# Swapping side chains on a minibinder for an Hpt domain protein

The target is an Hpt domain-containing protein from Desulfovibrionaceae.

Target sequence: MTSAPILDTAFGLRCVAGNEMLYRKLLAKFMTQQGNVVAAVQQALNEGDAGQAHALIHTLKGVSASLGLIRLSETARDMDARFKAGGDMTPLLPRLAEHLNETLQRVAVFLRPEA

Starting binder sequence: NISNLKLSKEQEEALERIIEELLENGLSEEKVEQMIEELVEQGGDDAESVIAMVKFIIEVLEED

In silico complex, binder last:
């Protein structure tokens, strides 16, 4: 059961000084740039590059938190904390994938033109 | 607590100032690096999320 909202647009807009055009551009770029982040993390871990995997998660954590992608930032924060505690982030990848997919769907709806 | 999943008030204000500067004046790469260095010197986990977001925003603005 998840309790965090998927998308808090009021907060995300505040972080970009109320600039809705910029906010929408950032969300669109997030979808293209971060849409494959789970695969990128898995590839880095498979190659033994835990540092690169962590760098990707660290970026995801900061960007998702700032854009108001709250459910996704929760999982990224959990993965970051697990890595800092010396743990393996791999077991959290299925949850990250689920939350990323939910987030991309919600952002796509938000970005659709209004009728 | 959901507040820990968002930027803190201090992080939000720092990001807001940076965004306003970028939109008003079109910061040079050198000025942006100086702003990031200042955030790093303030240190801690508070700065890391803002820095990641600033780098992301610059990539978007440079594409336009």
């Amino acid at each position: 059961m998840t309790s965090a909202p998927i998308l808090d647009t009021a907060f995300g807009l505040r972080c970009v000084a109320g600039n809705e055009m910029l906010y929408r551009k950032l969300l669109a770029k997030f979808m293209t740039q971060q849409g494959n982040v789970v695969a990128a993390v898995q590839q880095a871990l498979n190659e033994g590059d835990a540092g690169q995997a962590h760098a990707l998660i660290h970026t995801l954590k900061g960007v998702s938190a700032s854009l108001g992608l709250i459910r996704l930032s929760e999982t990224a924060r959990d993965m970051d904390a697990r890595f800092k505690a010396g743990g393996d982030m791999t077991p959290l990848l299925p949850r990250l994938a689920e939350h990323l997919n939910e987030t991309l769907q919600r952002v796509a709806v938000f970005l659709r033109p209004e009728a | 607590n959901i507040s820990n999943l968002k930027l803190s008030k201090e992080q939000e204000e720092a990001l807001e100032r940076i965004i306003e500067e970028l939109l008003e004046n079109g910061l040079s790469e050198e000025k942006v690096e100086q702003m990031i260095e200042e955030l790093v010197e303030q240190g801690g986990d508070d700065a890391e999320s803002v820095i990641a977001m600033v780098k992301f925003i610059i990539e978007v603005l440079e594409e336009d």

Every structure and outcome described here comes from computational prediction of the binding interface, not from measurement.

## Glutamate 48 to aspartate

What is the predicted effect on binding of swapping the binder's glutamate 48 to aspartate? Neutral. In the binder's third helix, Glu48 rests against the target's His58. Aspartate keeps both the charge and that contact, so the extra length seems unnecessary here. The starting design remains the incumbent, the one to beat.

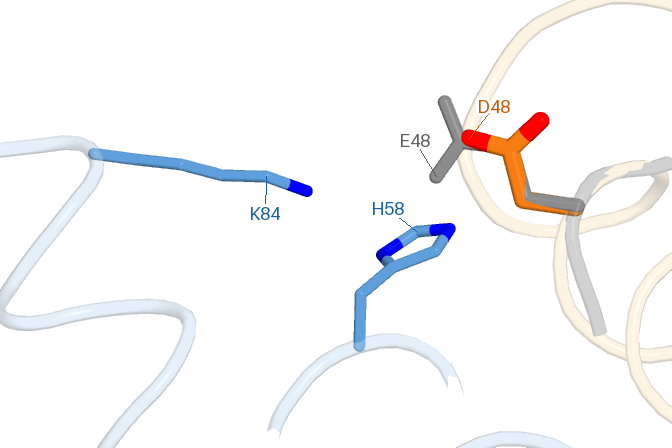
Glutamate 48 to aspartate near His58 and Lys84, with the old side chain gray, the new one orange and target residues blue. In every panel, a dashed line is a polar contact in that particular model; the text goes by what most predictions agree on, which may be fewer bonds.

## Glutamate 12 to arginine

Does the candidate with glutamate 12 changed to arginine lose affinity? No, its predicted affinity is preserved. Glu12, in the first helix, forms a salt bridge with the target's Arg14. Arginine puts like charges together, but lies against Arg14 and Cys15, while the binder's Leu7 gains contact with the target's Ala65. The added packing may offset the lost attraction. The incumbent stays.

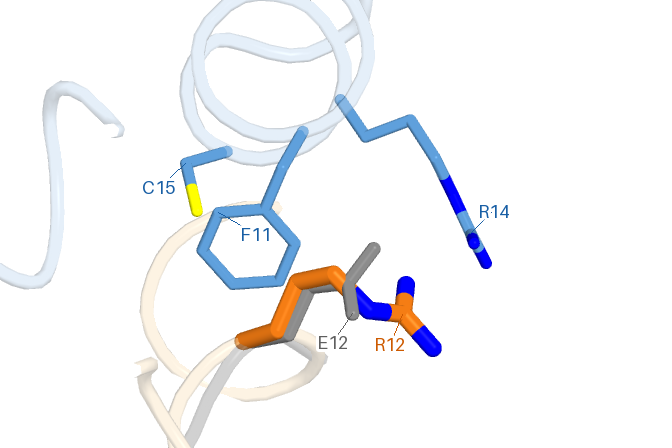
Glutamate 12 to arginine beside the target's Phe11, Arg14 and Cys15.

## Lysine 6 to tyrosine

Would swapping lysine 6 to tyrosine compromise the binder's hold? Unlikely; the hold is predicted to tighten. In the binder's opening loop, Lys6 makes a salt bridge with the target's Asp8 and touches Phe11 and Ile70. Tyrosine keeps those two neighbors, and both hydrogen-bonds to Asp8 and rests against it.

A broad ring with a polar tip probably suits this partly oily, partly charged patch, even though the binder's Leu5 loses a backbone hydrogen bond to the target's Ser73. This candidate becomes the incumbent.

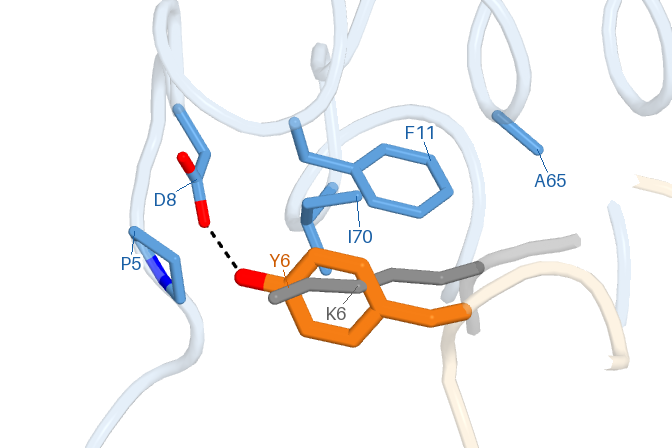
Lysine 6 to tyrosine among the target's Asp8, Phe11 and Ile70.

## Leucine 7 to tryptophan and methionine 53 to leucine

What is the predicted effect of swapping leucine 7 to tryptophan together with methionine 53 to leucine? Strongly negative. The loop residue Leu7 nestles against the target's Phe11, Ala65 and Ser66, and tryptophan loses Ala65. In the third helix, Met53 reaches the target's Ser66 and Leu67, whereas leucine reaches only Ser66.

All four side chains are hydrophobic, so shape is the likely problem: tryptophan may be too bulky, or branched leucine too short. The pair cannot tell us which, and both swaps are dropped.

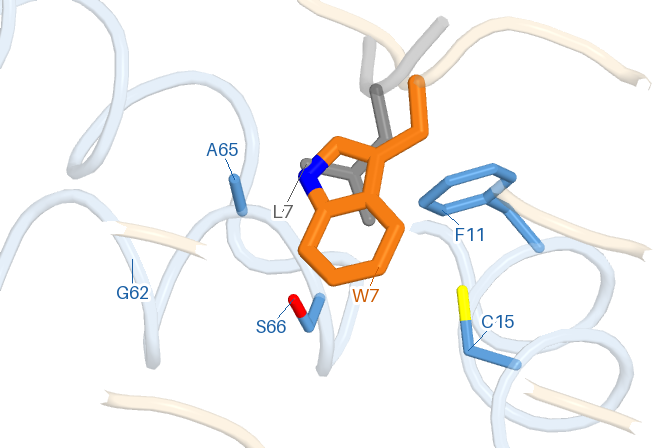
Leucine 7 to tryptophan near the target's Phe11, Ala65 and Ser66.

## Asparagine 1 to serine and serine 49 to aspartate

Does changing asparagine 1 to serine and serine 49 to aspartate cost affinity? No, this candidate is predicted to gain it. Position 1, at the binder's tip, makes no lasting contact either way. Ser49, in the third helix, only grazes the target's Lys61, Gly62 and Ser66, while aspartate forms a salt bridge with Lys61 and sits against Gly62.

The new charge pair is a plausible explanation, although neither swap is tested alone. Both join Tyr6 in the new incumbent.

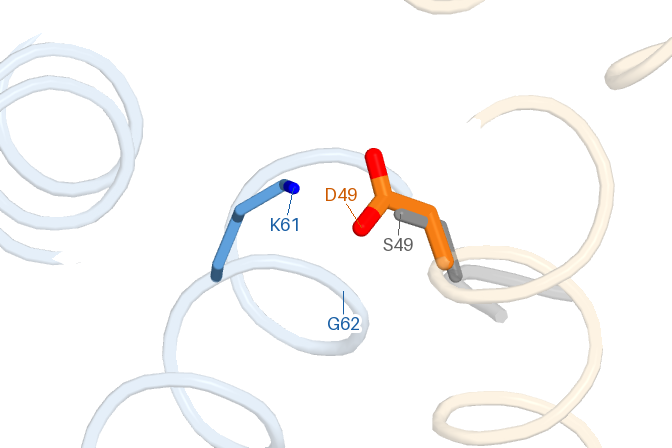
Serine 49 to aspartate beside the target's Lys61 and Gly62.

## Asparagine 4 to aspartate and phenylalanine 56 to leucine

Would swapping asparagine 4 to aspartate and phenylalanine 56 to leucine weaken the hold? Unlikely; it is expected to stay about the same. Loop position 4 keeps its backbone hydrogen bond to the target's Arg77. Phe56, in the third helix, spans the target's Leu26, Lys29, Phe30, Gln33 and Val63, and the smaller leucine gives up Phe30 and Gln33.

The binder's Ile19, Leu23 and Glu48 also lose their respective links to the target's Leu22, Asn19 and Lys84. The contacts do not explain why this costs so little. The incumbent stands.

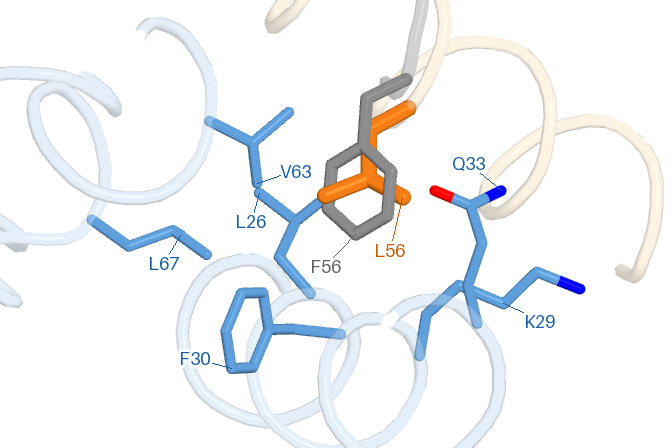
Phenylalanine 56 to leucine among the target's Leu26, Lys29, Phe30, Gln33 and Val63.

## Tyrosine 6 to arginine

How does swapping tyrosine 6 to arginine affect predicted binding? Negatively. Arginine forms a salt bridge with the target's Asp8 and still touches Phe11 and Ile70, and the binder's Leu5 regains its bond to Ser73. But tyrosine's packing against Asp8 disappears, suggesting that the ring's fit is worth more than a charge pair. Tyr6 stays.

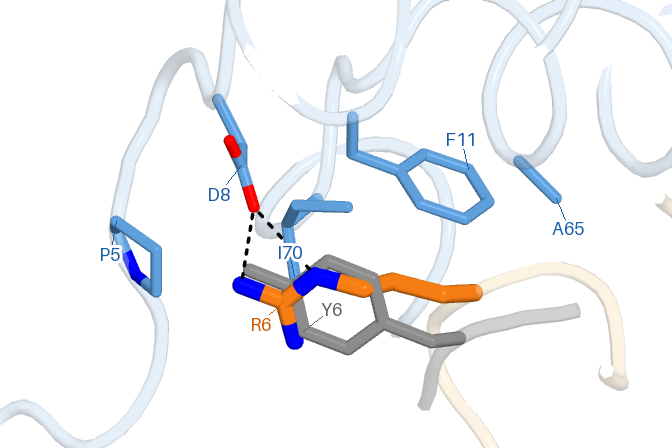
Tyrosine 6 to arginine near the target's Asp8, Phe11 and Ile70.

## Asparagine 4 to aspartate

Does asparagine 4 to aspartate, taken alone, reduce affinity? No, modelled affinity is preserved. The hydrogen bond to the target's Arg77 comes from the backbone, which both residues share, and the new negative charge forms no salt bridge. The binder's Glu48 loses a hydrogen bond to the target's His58 without evident cost. Asn4 is retained.

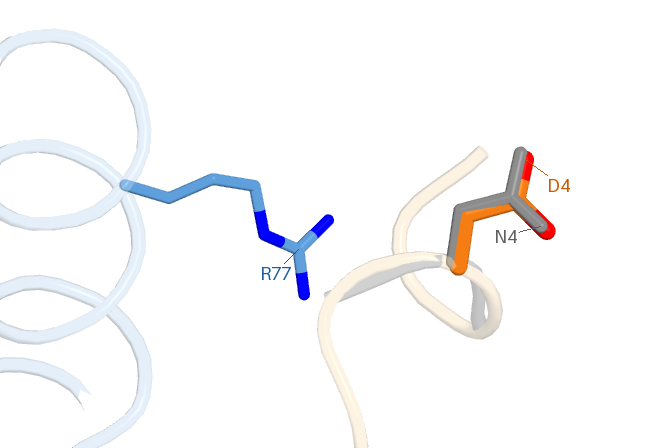
Asparagine 4 to aspartate beside the target's Arg77.

## Phenylalanine 56 to leucine

Would phenylalanine 56 to leucine by itself loosen the hold? Probably not; the predicted hold hardly changes. Of the ring's partners on the target, leucine keeps only Leu26 and Lys29, and the links to Leu22, Asn19 and Lys84 vanish again. The binder's Ala52 and Glu59 now meet the target's Gly62 and Lys29, respectively, which may compensate. The incumbent keeps Phe56.

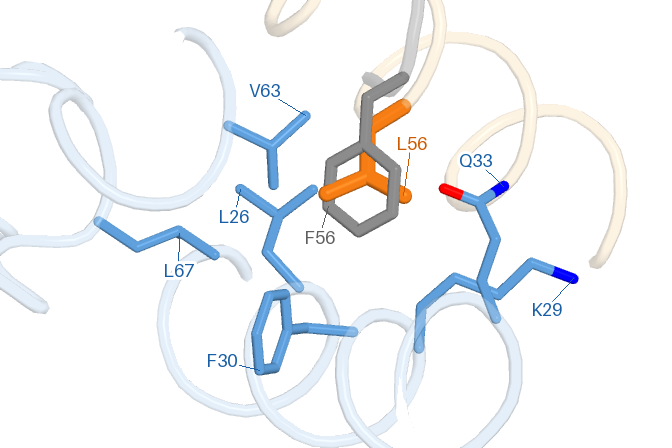
Phenylalanine 56 to leucine facing the target's Leu26, Lys29, Phe30, Gln33 and Val63.

## Glutamate 12 to arginine in the current incumbent

What does swapping glutamate 12 to arginine do to predicted binding now? Very little. The salt bridge to the target's Arg14 again gives way to like charges, while arginine lies along Phe11, Arg14 and Cys15. Either the bridge contributes little or the wider packing replaces it. Glu12 remains.

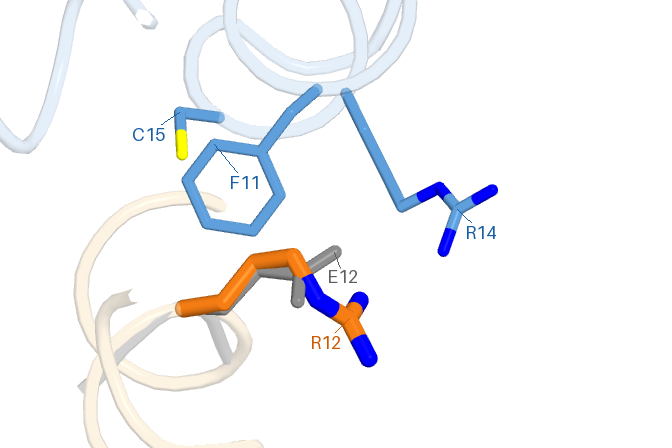
Glutamate 12 to arginine alongside the target's Phe11, Arg14 and Cys15.

## Aspartate 64 to glutamine

Does the candidate with aspartate 64 changed to glutamine lose affinity? No, computed affinity holds steady. In the incumbent, this terminal residue only brushes the target's Lys25, as does glutamine, so there is probably little attraction to lose. The binder's Val60 also slips off Lys25, and Glu48 loses its hydrogen bond to the target's His58. The swap is not kept.

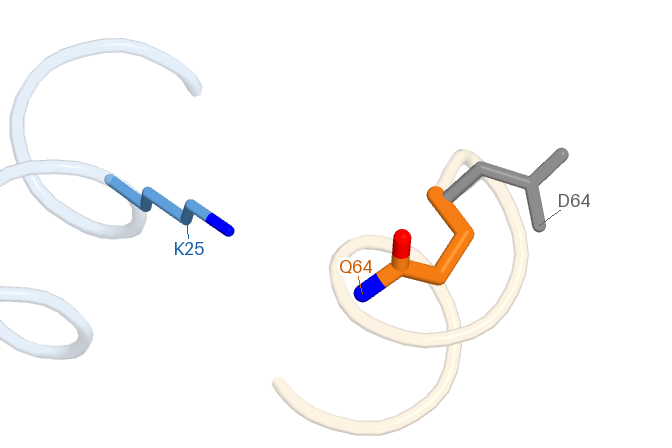
Aspartate 64 to glutamine near the target's Lys25.

## Phenylalanine 56 to leucine and aspartate 64 to glutamine

Would combining phenylalanine 56 to leucine with aspartate 64 to glutamine compromise the hold? Unlikely; it is predicted to stay much the same. Leu56 meets the target's Leu26, Lys29 and Val63 but misses Phe30 and Gln33, while Gln64 skims Lys25. Swaps tolerated separately also appear tolerated together, and the incumbent is unchanged.

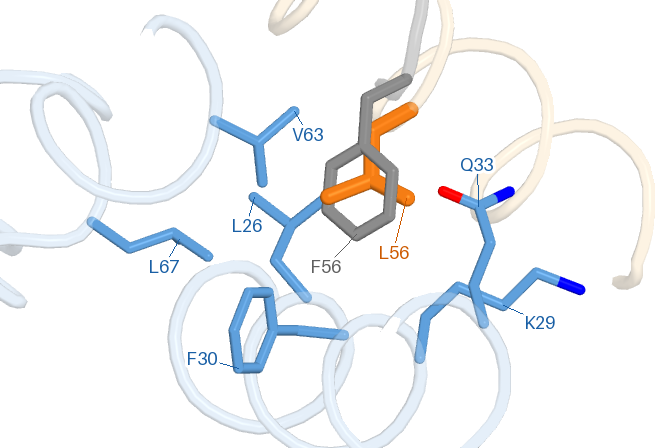
Phenylalanine 56 to leucine with the target's Leu26, Lys29, Phe30, Gln33 and Val63.

## Aspartate 64 to histidine

What is the expected effect on binding of aspartate 64 to histidine? Neutral. The ring makes only glancing contact with the target's Lys25, which the binder's Val60 again lets go. Acid, amide and ring fare alike, probably because this chain end hardly engages the target. Asp64 stays.

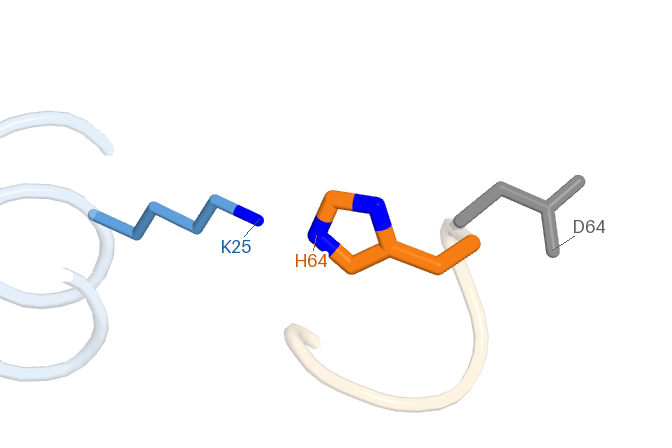
Aspartate 64 to histidine near the target's Lys25.

## Glutamate 59 to lysine

Does swapping glutamate 59 to lysine sacrifice affinity? No, predicted affinity is maintained. Glu59, in the third helix, hydrogen-bonds to the target's Gln33. Lysine scarcely reaches that residue, and the binder's Phe56 loses touch with it too. Gripping Gln33 seems optional, perhaps because water can satisfy these polar groups equally well. The incumbent keeps Glu59.

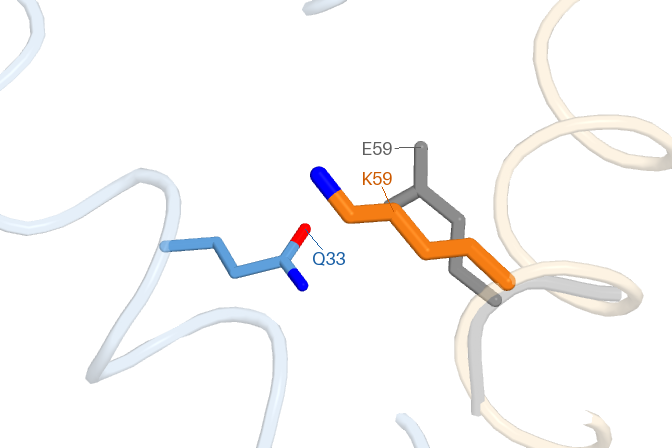
Glutamate 59 to lysine beside the target's Gln33.

## Leucine 5 to glycine and glutamate 48 to aspartate

Would swapping leucine 5 to glycine and glutamate 48 to aspartate compromise the hold? Yes, the predicted hold is far weaker. Leu5 lies against the target's Ile70 and Glu74, while glycine makes no lasting contact. Asp48 still touches the target's His58 but lacks glutamate's hydrogen bond to it and salt bridge to Lys84.

The binder shifts, bringing its Met35, Glu38 and Leu39 against the target's Val16, Arg14 and Cys15. Meanwhile, its Asn4 releases the target's Arg77, and Tyr6 releases Asp8. Flexible glycine may have unmoored the loop, since Asp48 alone was tolerated earlier. That test used the starting design, however, so the cause remains uncertain. Neither swap is kept.

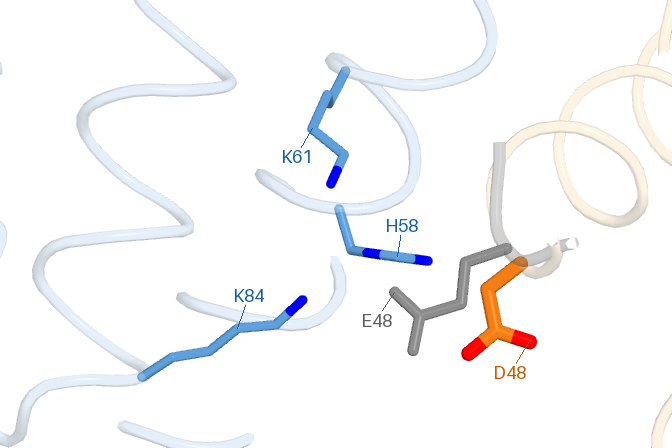
Glutamate 48 to aspartate near the target's His58, Lys61 and Lys84.

## Tyrosine 6 to lysine

What is the predicted effect of returning tyrosine 6 to lysine? Negative. Lysine restores the salt bridge to the target's Asp8 and keeps Phe11 and Ile70, and the binder's Leu5 bonds to Ser73 again. Like arginine, though, it lacks the ring's packing against Asp8, which supports the idea that fit matters more here than charge. Tyr6 stays.

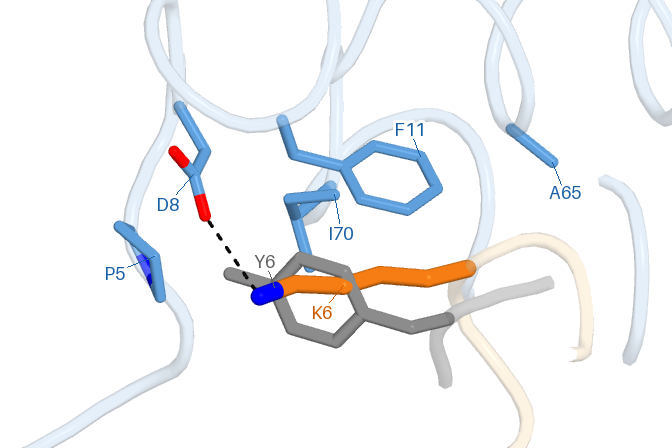
Tyrosine 6 to lysine among the target's Asp8, Phe11 and Ile70.

## What this target wants from a binder

The best design carries asparagine 1 to serine, lysine 6 to tyrosine and serine 49 to aspartate. It is predicted to bind far better than the starting design, with a confidently modelled interface.

Final binder sequence: SISNLYLSKEQEEALERIIEELLENGLSEEKVEQMIEELVEQGGDDAEDVIAMVKFIIEVLEED

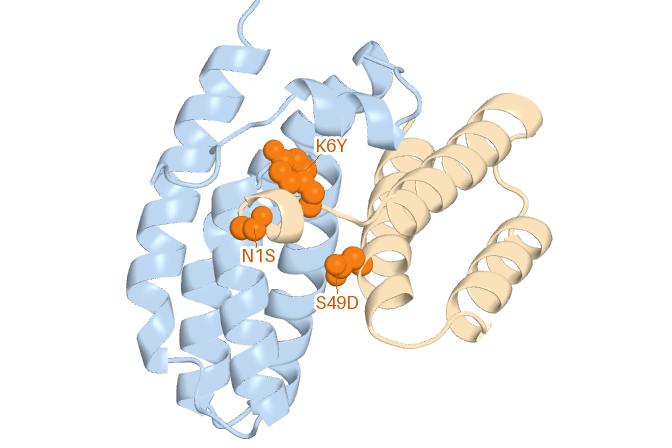
The final complex, with the target pale blue, the binder pale orange and side chains that differ from the start as orange spheres.

The predictions favor a well-seated opening loop. The clearest preference is tyrosine at binder position 6, against the target's Asp8, Phe11 and Ile70. Flanking leucines at 5 and 7 cover the target's Ile70 and Phe11.

In the binder's third helix, they favor aspartate at 49 facing the target's Lys61 and methionine at 53 reaching Leu67, though both lessons come from paired swaps. Position 56 accepts either phenylalanine or leucine against the target's Leu26. Binder positions 4, 12, 59 and 64 tolerate changes of charge without benefit.

The predictions argue against lysine or arginine at binder position 6, and most strongly against pairing Trp7 with Leu53 or Gly5 with Asp48.